# Fitting a nanobody to the helices and tail of a phage protein

A lone tryptophan sits near the end of a helix in this phage protein, followed by an aspartate, an isoleucine and a glycine. Together with the N-terminal helix and the looping C-terminal tail, these residues form the site for a designed nanobody.

Target: MFDMLKKLKEYLLKNATINERCKGRIRAYHYDETADTSGPYILITPIIAPQPQTYASDKNLTTEYIYQIDVRSPKYEETKLIQEEIRKTMWDIGFYQQDGIDQYDPEIKIYLDARRYRGNPYTVDELIQI

Starting nanobody: QLQLQESGPGLVKPSETLSLTCTVSGGSITIPRSLWGWIRQPPGKGLEWIGHIDLIGITHYNPSLENRVTISVDTSKNQFSLKLSSVTAADTAVYYCARLRYTDDNRIVLSVRGQGTLVTVSS

Structure prediction before any mutation:
Amino acid sequence: MFDMLKKLKEYLLKNATINERCKGRIRAYHYDETADTSGPYILITPIIAPQPQTYASDKNLTTEYIYQIDVRSPKYEETKLIQEEIRKTMWDIGFYQQDGIDQYDPEIKIYLDARRYRGNPYTVDELIQI
Amino acid sequence: QLQLQESGPGLVKPSETLSLTCTVSGGSITIPRSLWGWIRQPPGKGLEWIGHIDLIGITHYNPSLENRVTISVDTSKNQFSLKLSSVTAADTAVYYCARLRYTDDNRIVLSVRGQGTLVTVSS
Repeated sequence: MFDMLKKLKEYLLKNATINERCKGRIRAYHYDETADTSGPYILITPIIAPQPQTYASDKNLTTEYIYQIDVRSPKYEETKLIQEEIRKTMWDIGFYQQDGIDQYDPEIKIYLDARRYRGNPYTVDELIQI
Repeated sequence: QLQLQESGPGLVKPSETLSLTCTVSGGSITIPRSLWGWIRQPPGKGLEWIGHIDLIGITHYNPSLENRVTISVDTSKNQFSLKLSSVTAADTAVYYCARLRYTDDNRIVLSVRGQGTLVTVSS
């Protein structure tokens, strides 16, 4: 689980725009208020995939992965620029954008573009149809 | 066009590790929306998915094999590999490497398959 987040962060940083603007400011689960906010910053939160039912034998267990990726910046357009590059990068690895939230926190004067990215890497039935 | 070639020993002793390499040519192993996988067909049986690895290195294994399987990628050699530990005669099969891809609706489908290589587990 933690290895997956490290690999995801490394992959996002291969994007030139994300690297240039956010290198050193990508974190998972929590962005501590003492952390670097001198530029745009990113928070990755893994969301437990929705499971309508779980059986004791693990039969019919459906697993989807959802990552919420928050982009924060004092500049509205910068959140859009960065999040669009995130969307393209997530698409390349089989994750598509679902919902998103645009907000402004007037106390700290920061814009937020938060989006959820869903992927389903366990489509075993499609593999057997060779 | 993309081509896949399996390589490795055709005979493995019981309890040892089966090790295969797939060399990718005609394209890069880092092609977006690709996964790289292994499939096998035991004699007289249907195809069995072993597992695959995605572009960021996350592996997904058949639950029946997952404690014995390792799939890895070497991007510098444009290769990926399979290791199956503690083999028995039940692991005798034709082994195929494969490129899988995401469709536009994010299902995973077979894109390219190698010719296959027979691996026999015998004392």

All structures here are predicted, and every effect comes from a computed assessment of the interface, not a measurement. Numbering runs sequentially along each chain and follows no antibody scheme.

Of the nanobody's three binding loops, CDR1 meets target Trp91 and Asp92, CDR2 spans the N-terminal helix, Ile93 and the start of the tail, and CDR3 reaches from Ile93 along the tail. Each variant is made from and compared with the working design, the best so far, which is initially the starting nanobody.

## 1. Arg33Tyr

Arg33 in CDR1 lies against target Trp91 and Asp92. Its side chain hydrogen-bonds to the backbone of the first, and its backbone to that of the second. With tyrosine here, predicted affinity is far lower. No reliable pose emerges, but the rigid ring probably cannot reproduce arginine's side-chain bond.

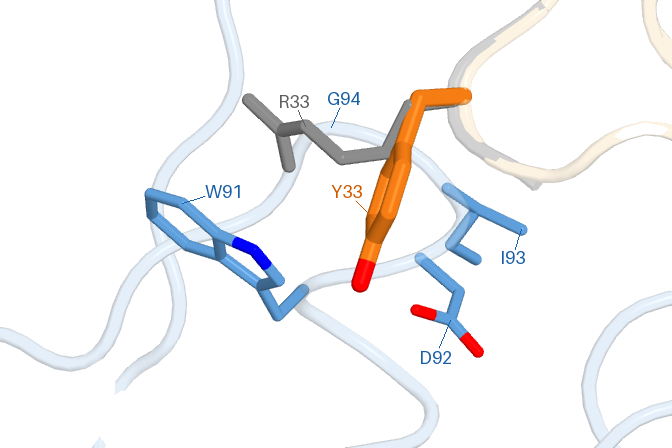
Arg33Tyr is laid onto the earlier pose near target Trp91 and Asp92, with the old side chain gray, the new one orange and target residues blue. In every panel, a dashed line is a polar contact in that particular model; a bond that most other predictions lack is treated as absent in the text.

## 2. Arg33His

Histidine, which can also donate a hydrogen bond, replaces the same arginine beside target Trp91 and Asp92. The variant ranks far worse and cannot be placed with confidence. Histidine may lack the necessary reach, and it is mostly uncharged at neutral pH.

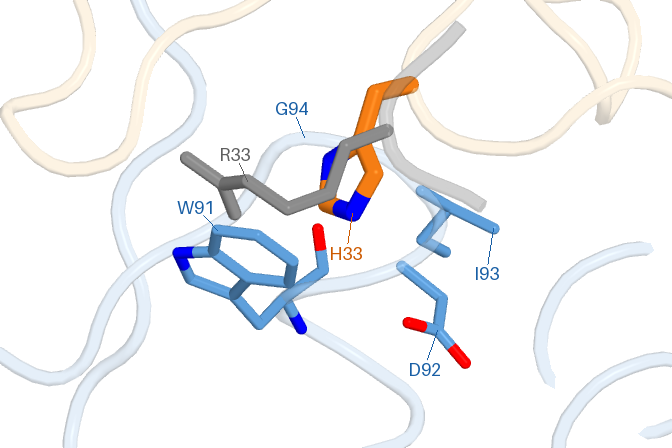
Arg33His is shown with target Trp91, Asp92, Ile93 and Gly94.

## 3. His60Asp/Leu110Met

His60 in CDR2 rests on target Pro121 and Tyr122, and Leu110 in CDR3 on target Ile130. This pair of mutations is expected to give a weaker binder. The pose is uncertain. A carboxylate may suit the two target rings poorly, though the methionine could also be responsible.

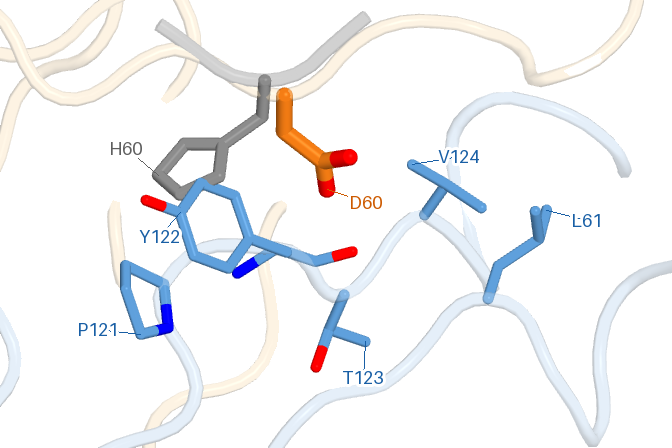
His60Asp appears near target Pro121 and Tyr122.

## 4. His52Trp/Gly57Trp

In CDR2, His52 only grazes target Pro121 and Leu127, while the Gly57 backbone hydrogen-bonds to target Lys7. Predicted affinity is essentially unchanged, and the mutations are not kept.

Trp52 meets target Val124 and Leu127, Trp57 leans on Lys7 without the hydrogen bond, and nanobody Ile108 gains contact with the tail. The added packing may simply offset the lost bond.

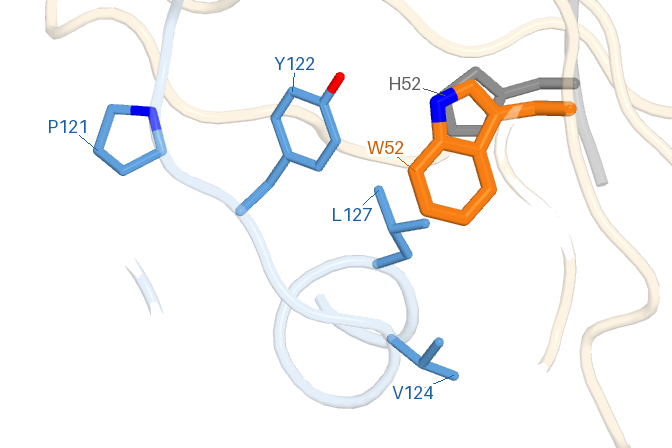
His52Trp is drawn among target Pro121, Tyr122, Val124 and Leu127.

## 5. Pro32His/Arg33Asn

Pro32 in CDR1 touches target Asp92, next to the hydrogen bonds made by Arg33. Replacing both gives a far worse ranking and no dependable pose. Asparagine is probably too short to stand in for arginine, and losing proline may loosen the loop, but the two effects cannot be separated.

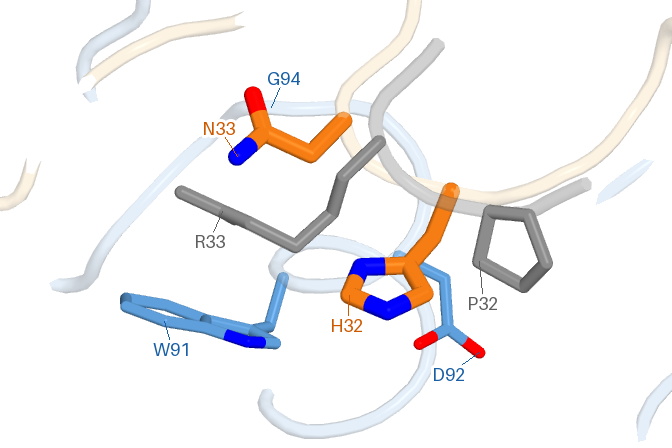
Pro32His/Arg33Asn is shown beside target Trp91, Asp92 and Gly94.

## 6. Arg33Gly/Arg107Leu

Two nanobody charges are removed: Arg33, at target Trp91 and Asp92, and Arg107 in CDR3, which forms a salt bridge with target Glu126. A much weaker binder is predicted, with its placement unresolved. Loss of Arg33 could suffice, given the single mutations there, so this says little about Arg107.

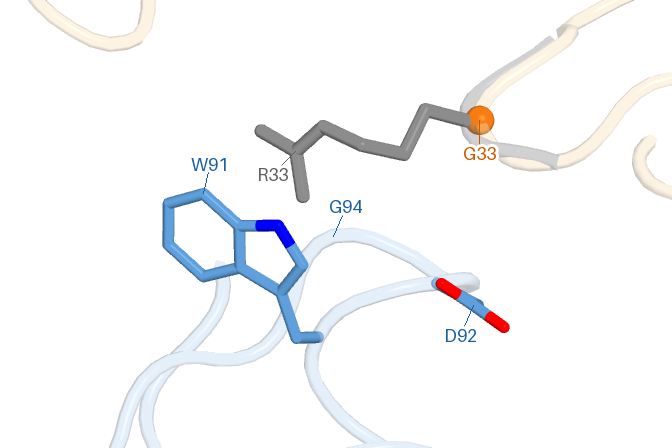
Arg33Gly is superimposed on the earlier pose, with target Trp91, Asp92 and Gly94.

## 7. His60Tyr

The CDR2 histidine lying on target Pro121 and Tyr122 becomes a larger aromatic residue. Predicted affinity is higher, and this becomes the working design.

Tyr60 keeps both contacts and also reaches target Tyr65, while framework Trp49 gains target Tyr122. Aromatic rings pair well with proline and with each other. That likely outweighs two losses in CDR3: the Asn106 hydrogen bond to target Gly94 and the Leu110 contact with target Ile130.

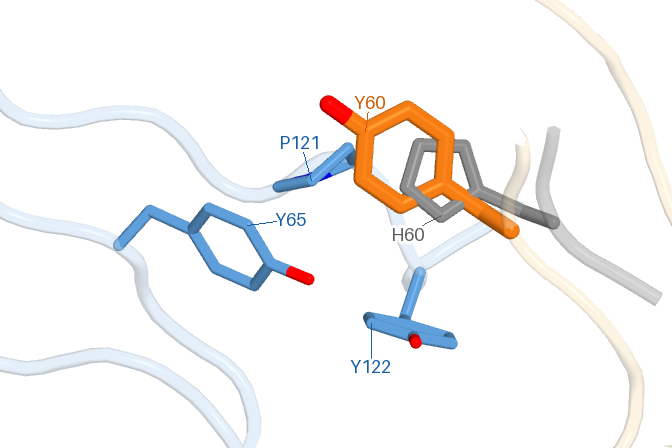
His60Tyr is shown with target Tyr65, Pro121 and Tyr122.

## 8. Ile56Leu

In the working design, Ile56 of CDR2 sits among target Lys7, Leu8, Tyr11 and Ile93, bridging two helices. The leucine variant ranks better and is carried forward.

Leu56 touches the same residues, so moving the side chain's branch point outward may simply improve the fit. Elsewhere, the backbone of nanobody Tyr61 gains a hydrogen bond to target Tyr122, and nanobody Arg107 loses a salt bridge it had formed with target Asp125.

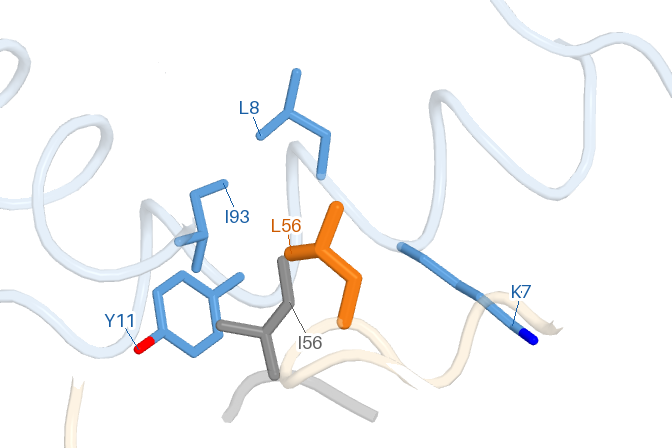
Ile56Leu is drawn among target Lys7, Leu8, Tyr11 and Ile93.

## 9. Asn106Tyr

Asn106 in CDR3 lies against target Tyr96 and, in the current model, again hydrogen-bonds to the target Gly94 backbone. Tyrosine makes predicted affinity far lower.

Tyr106 touches target Tyr96 and Arg118 and bonds to Gln98, and further hydrogen bonds form nearby. However, the Gly94 bond disappears, and nanobody Leu55 leaves target Tyr11. With so much gained, the contacts do not readily explain the size of the drop.

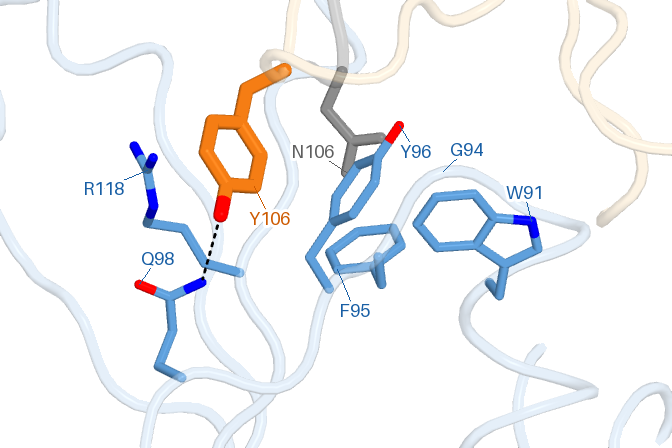
Asn106Tyr appears with target Gly94, Tyr96, Gln98 and Arg118.

## 10. Tyr102Arg

Tyr102 in CDR3 covers target Ile93 and Gly94. With arginine in its place, the variant ranks far worse and has no trustworthy pose. A flexible, charged side chain is presumably a poor substitute for a ring on this largely nonpolar patch.

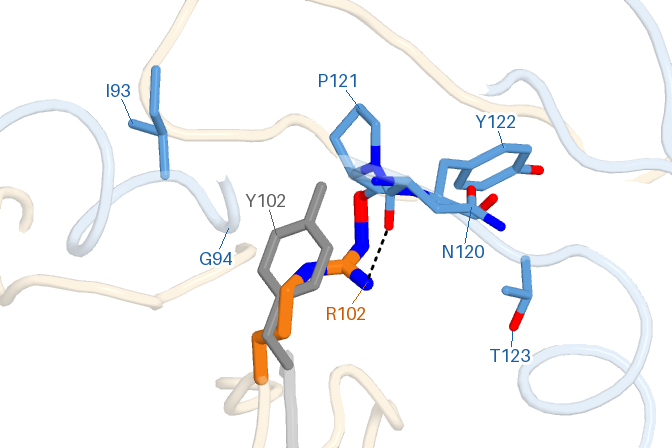
Tyr102Arg is shown near target Ile93, Gly94 and Pro121.

## 11. Asn106Leu

Leucine, similar in size but nonpolar, replaces the asparagine that meets target Gly94 and Tyr96. The expected result is a much weaker binder.

Leu106 retains the Tyr96 contact, and nanobody Ile108 gains target Thr123. As with Tyr106, both the Gly94 bond and the contact between nanobody Leu55 and target Tyr11 vanish, suggesting that this position needs a small polar side chain.

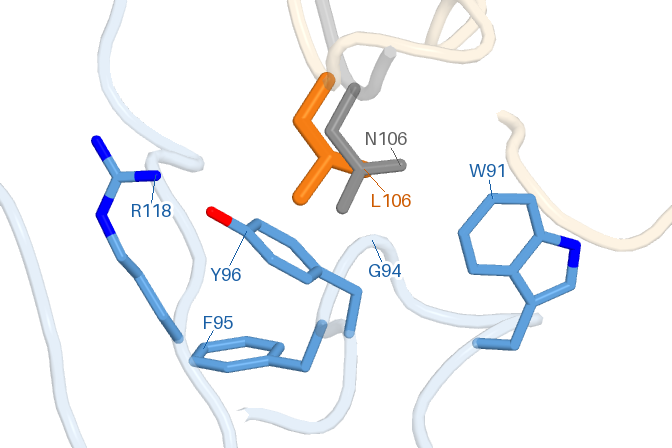
Asn106Leu is drawn beside target Gly94, Phe95 and Tyr96.

## 12. Arg101Ala/Tyr102Phe

In CDR3, Arg101 makes no lasting contact with the target, while Tyr102 lies over target Ile93 and Gly94. This variant ranks better, and both mutations join the working design.

Ala101 likewise has no steady partner. Phe102 adds target Pro121 to its contacts, and nanobody His52 now meets target Tyr122. Shedding the hydroxyl may let the ring settle more closely, although an effect of alanine on the loop cannot be excluded.

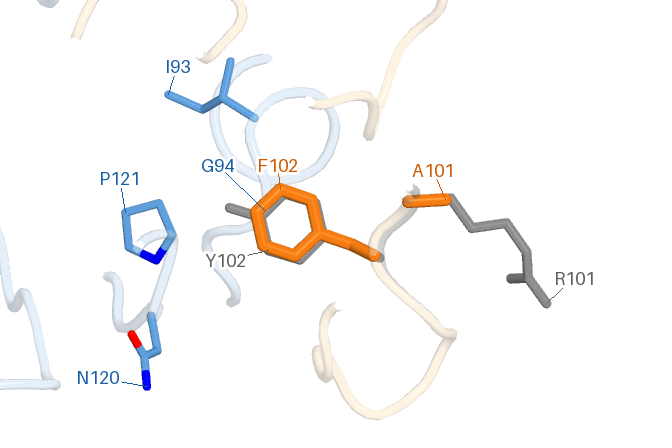
Arg101Ala/Tyr102Phe is shown with target Ile93, Gly94, Asn120 and Pro121.

## 13. Gly57Glu/Phe102Tyr

Gly57, whose backbone bonds to target Lys7, gains an acidic side chain, and Phe102, on target Ile93, Gly94 and Pro121, regains its hydroxyl. Predicted affinity is lower.

Glu57 keeps the backbone bond but forms no salt bridge with the lysine. Tyr102 loses target Pro121, and nanobody His52 loses target Tyr122. This reversal of the previous gains supports a preference for phenylalanine, though the glutamate may contribute.

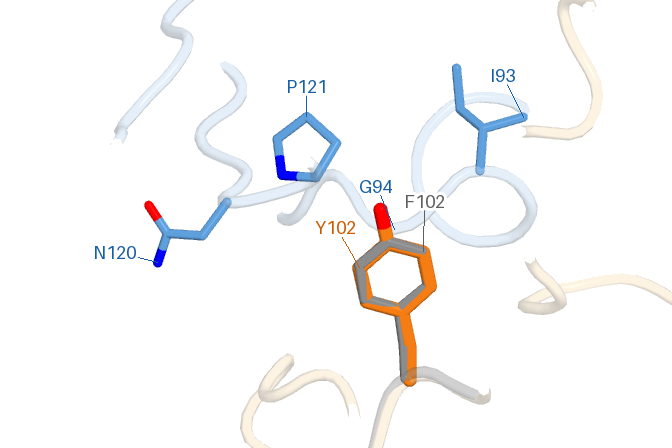
Phe102Tyr appears beside target Ile93, Gly94, Asn120 and Pro121.

## 14. His52Leu

Nanobody His52 now hydrogen-bonds to the backbone of target Pro121 and touches Tyr122. The leucine variant ranks far worse.

Leu52 contacts target Leu127 instead, and the nanobody shifts. Some new contacts form, but framework Trp49 leaves target Tyr122 and Val124. Tryptophan was tolerated here in a double mutation before the Pro121 bond appeared, so the cost may reflect losing that bond, a flat ring, or both.

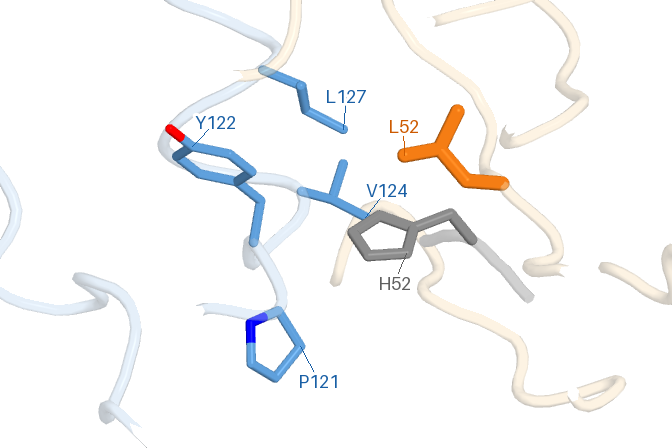
His52Leu is drawn among target Pro121, Tyr122, Val124 and Leu127.

## 15. Pro32Leu/Arg107Ala

Nanobody Pro32 and Arg107 rest against target Asp92 and Asp125, respectively. With both replaced, predicted affinity is much lower.

Leu32 still reaches Asp92, but Ala107 has no stable partner. The pose moves, and CDR2 loses packing against target Tyr11 and Tyr122. Either a less rigid CDR1 or the loss of positive charge beside the acidic tail could be the cause.

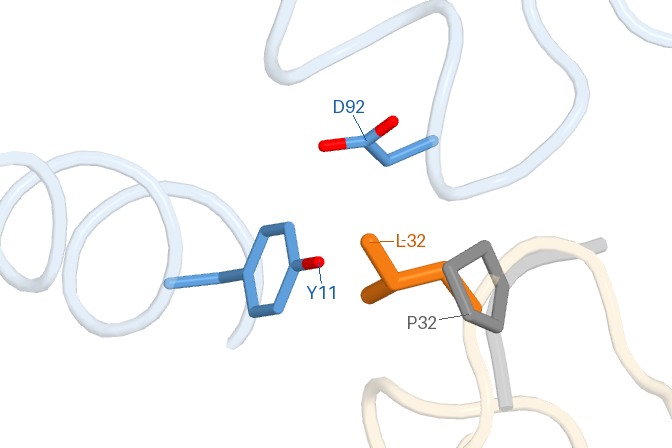
Pro32Leu is shown with target Tyr11 and Asp92.

## 16. Phe102Glu

Glutamate replaces the CDR3 ring that covers target Ile93, Gly94 and Pro121. The variant is expected to be a far weaker binder, and its pose is unreliable. Since both charges fare badly here, the likely problem is lost ring packing together with the cost of burying a charge.

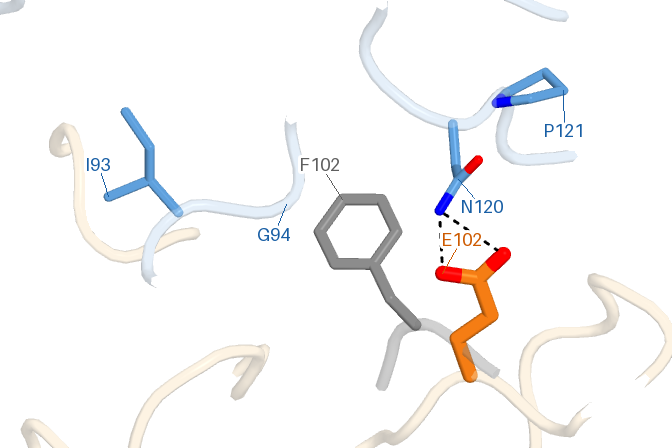
Phe102Glu appears near target Ile93, Gly94, Asn120 and Pro121.

## 17. Thr103Asp

Thr103 in CDR3 has no persistent contact with the target. With aspartate here, the design ranks far worse.

Asp103 has none either, yet the pose changes, and nanobody Ile39, Trp49 and His52 each lose an interaction with the tail while other contacts form. The effect seems indirect, perhaps arising from altered loop shape or repulsion from the target's acidic residues.

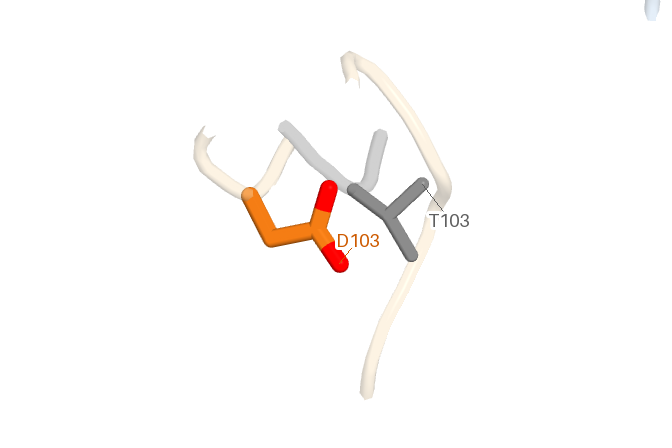
Thr103Asp is shown with no target residue close enough to draw.

## 18. Val109Asp

Val109 in CDR3 lies against target Glu126. Aspartate leaves predicted affinity far lower.

The contact disappears and the nanobody moves, with Ile39 sliding from target Leu127 to Ile130 and His52 losing its bond to target Pro121. Repulsion between Asp109 and the target glutamate is a plausible cause.

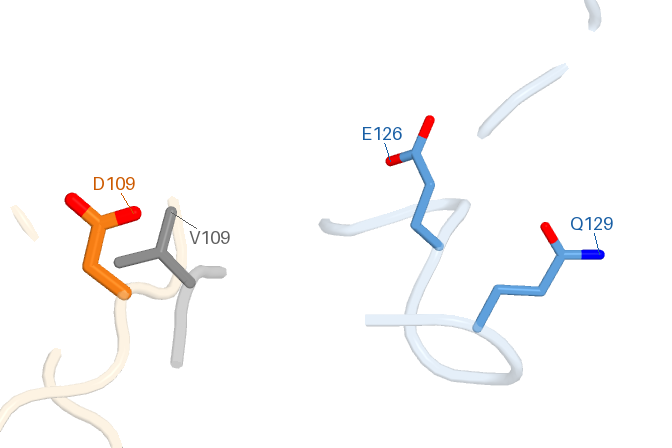
Val109Asp is drawn with target Glu126 and Gln129.

## The resulting design

The best design is variant 12, which carries Ile56Leu/His60Tyr/Arg101Ala/Tyr102Phe. It ranks far better than the starting nanobody, and its interface is predicted with confidence.

Final nanobody: QLQLQESGPGLVKPSETLSLTCTVSGGSITIPRSLWGWIRQPPGKGLEWIGHIDLLGITYYNPSLENRVTISVDTSKNQFSLKLSSVTAADTAVYYCARLAFTDDNRIVLSVRGQGTLVTVSS

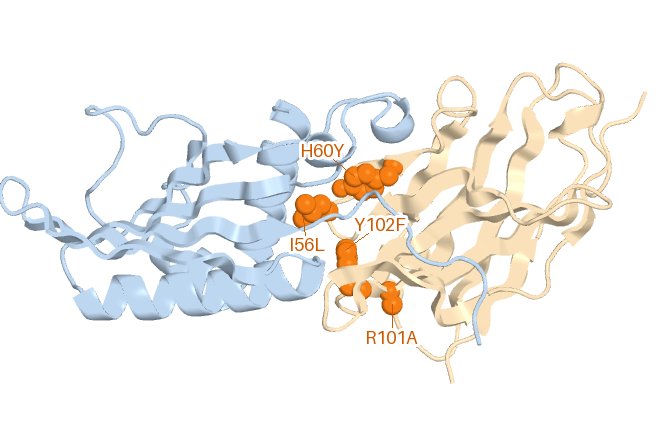
The whole complex shows the target in pale blue and the nanobody in pale orange, with side chains that differ from the start as orange spheres.

## What this target wants from a binder

The predictions favor close nonpolar packing at three nanobody positions. Leucine at 56 fits between the target's N-terminal helix and Ile93, and tyrosine at 60 meets target Tyr65, Pro121 and Tyr122. An aromatic ring at 102 covers target Ile93 and Gly94, with phenylalanine alongside Ala101 the best combination tried.

They also favor retaining the polar side chains that can reach the target's backbone: Arg33 at Trp91, His52 at Pro121 and Asn106 near Gly94, although that last bond comes and goes. Nanobody residues 107 to 110 run along the acidic tail, where Ile108 and Leu110 pair backbone to backbone with target Asp125 and Glu126.

The modelled outcomes argue against replacing Arg33, placing either charge at 102, putting aspartate at 103 or 109, or using leucine at 52 or a bulky or nonpolar residue at 106. Extra contacts alone do not ensure higher predicted affinity, and the favored changes at the interface are modest adjustments to side chains that already face the target.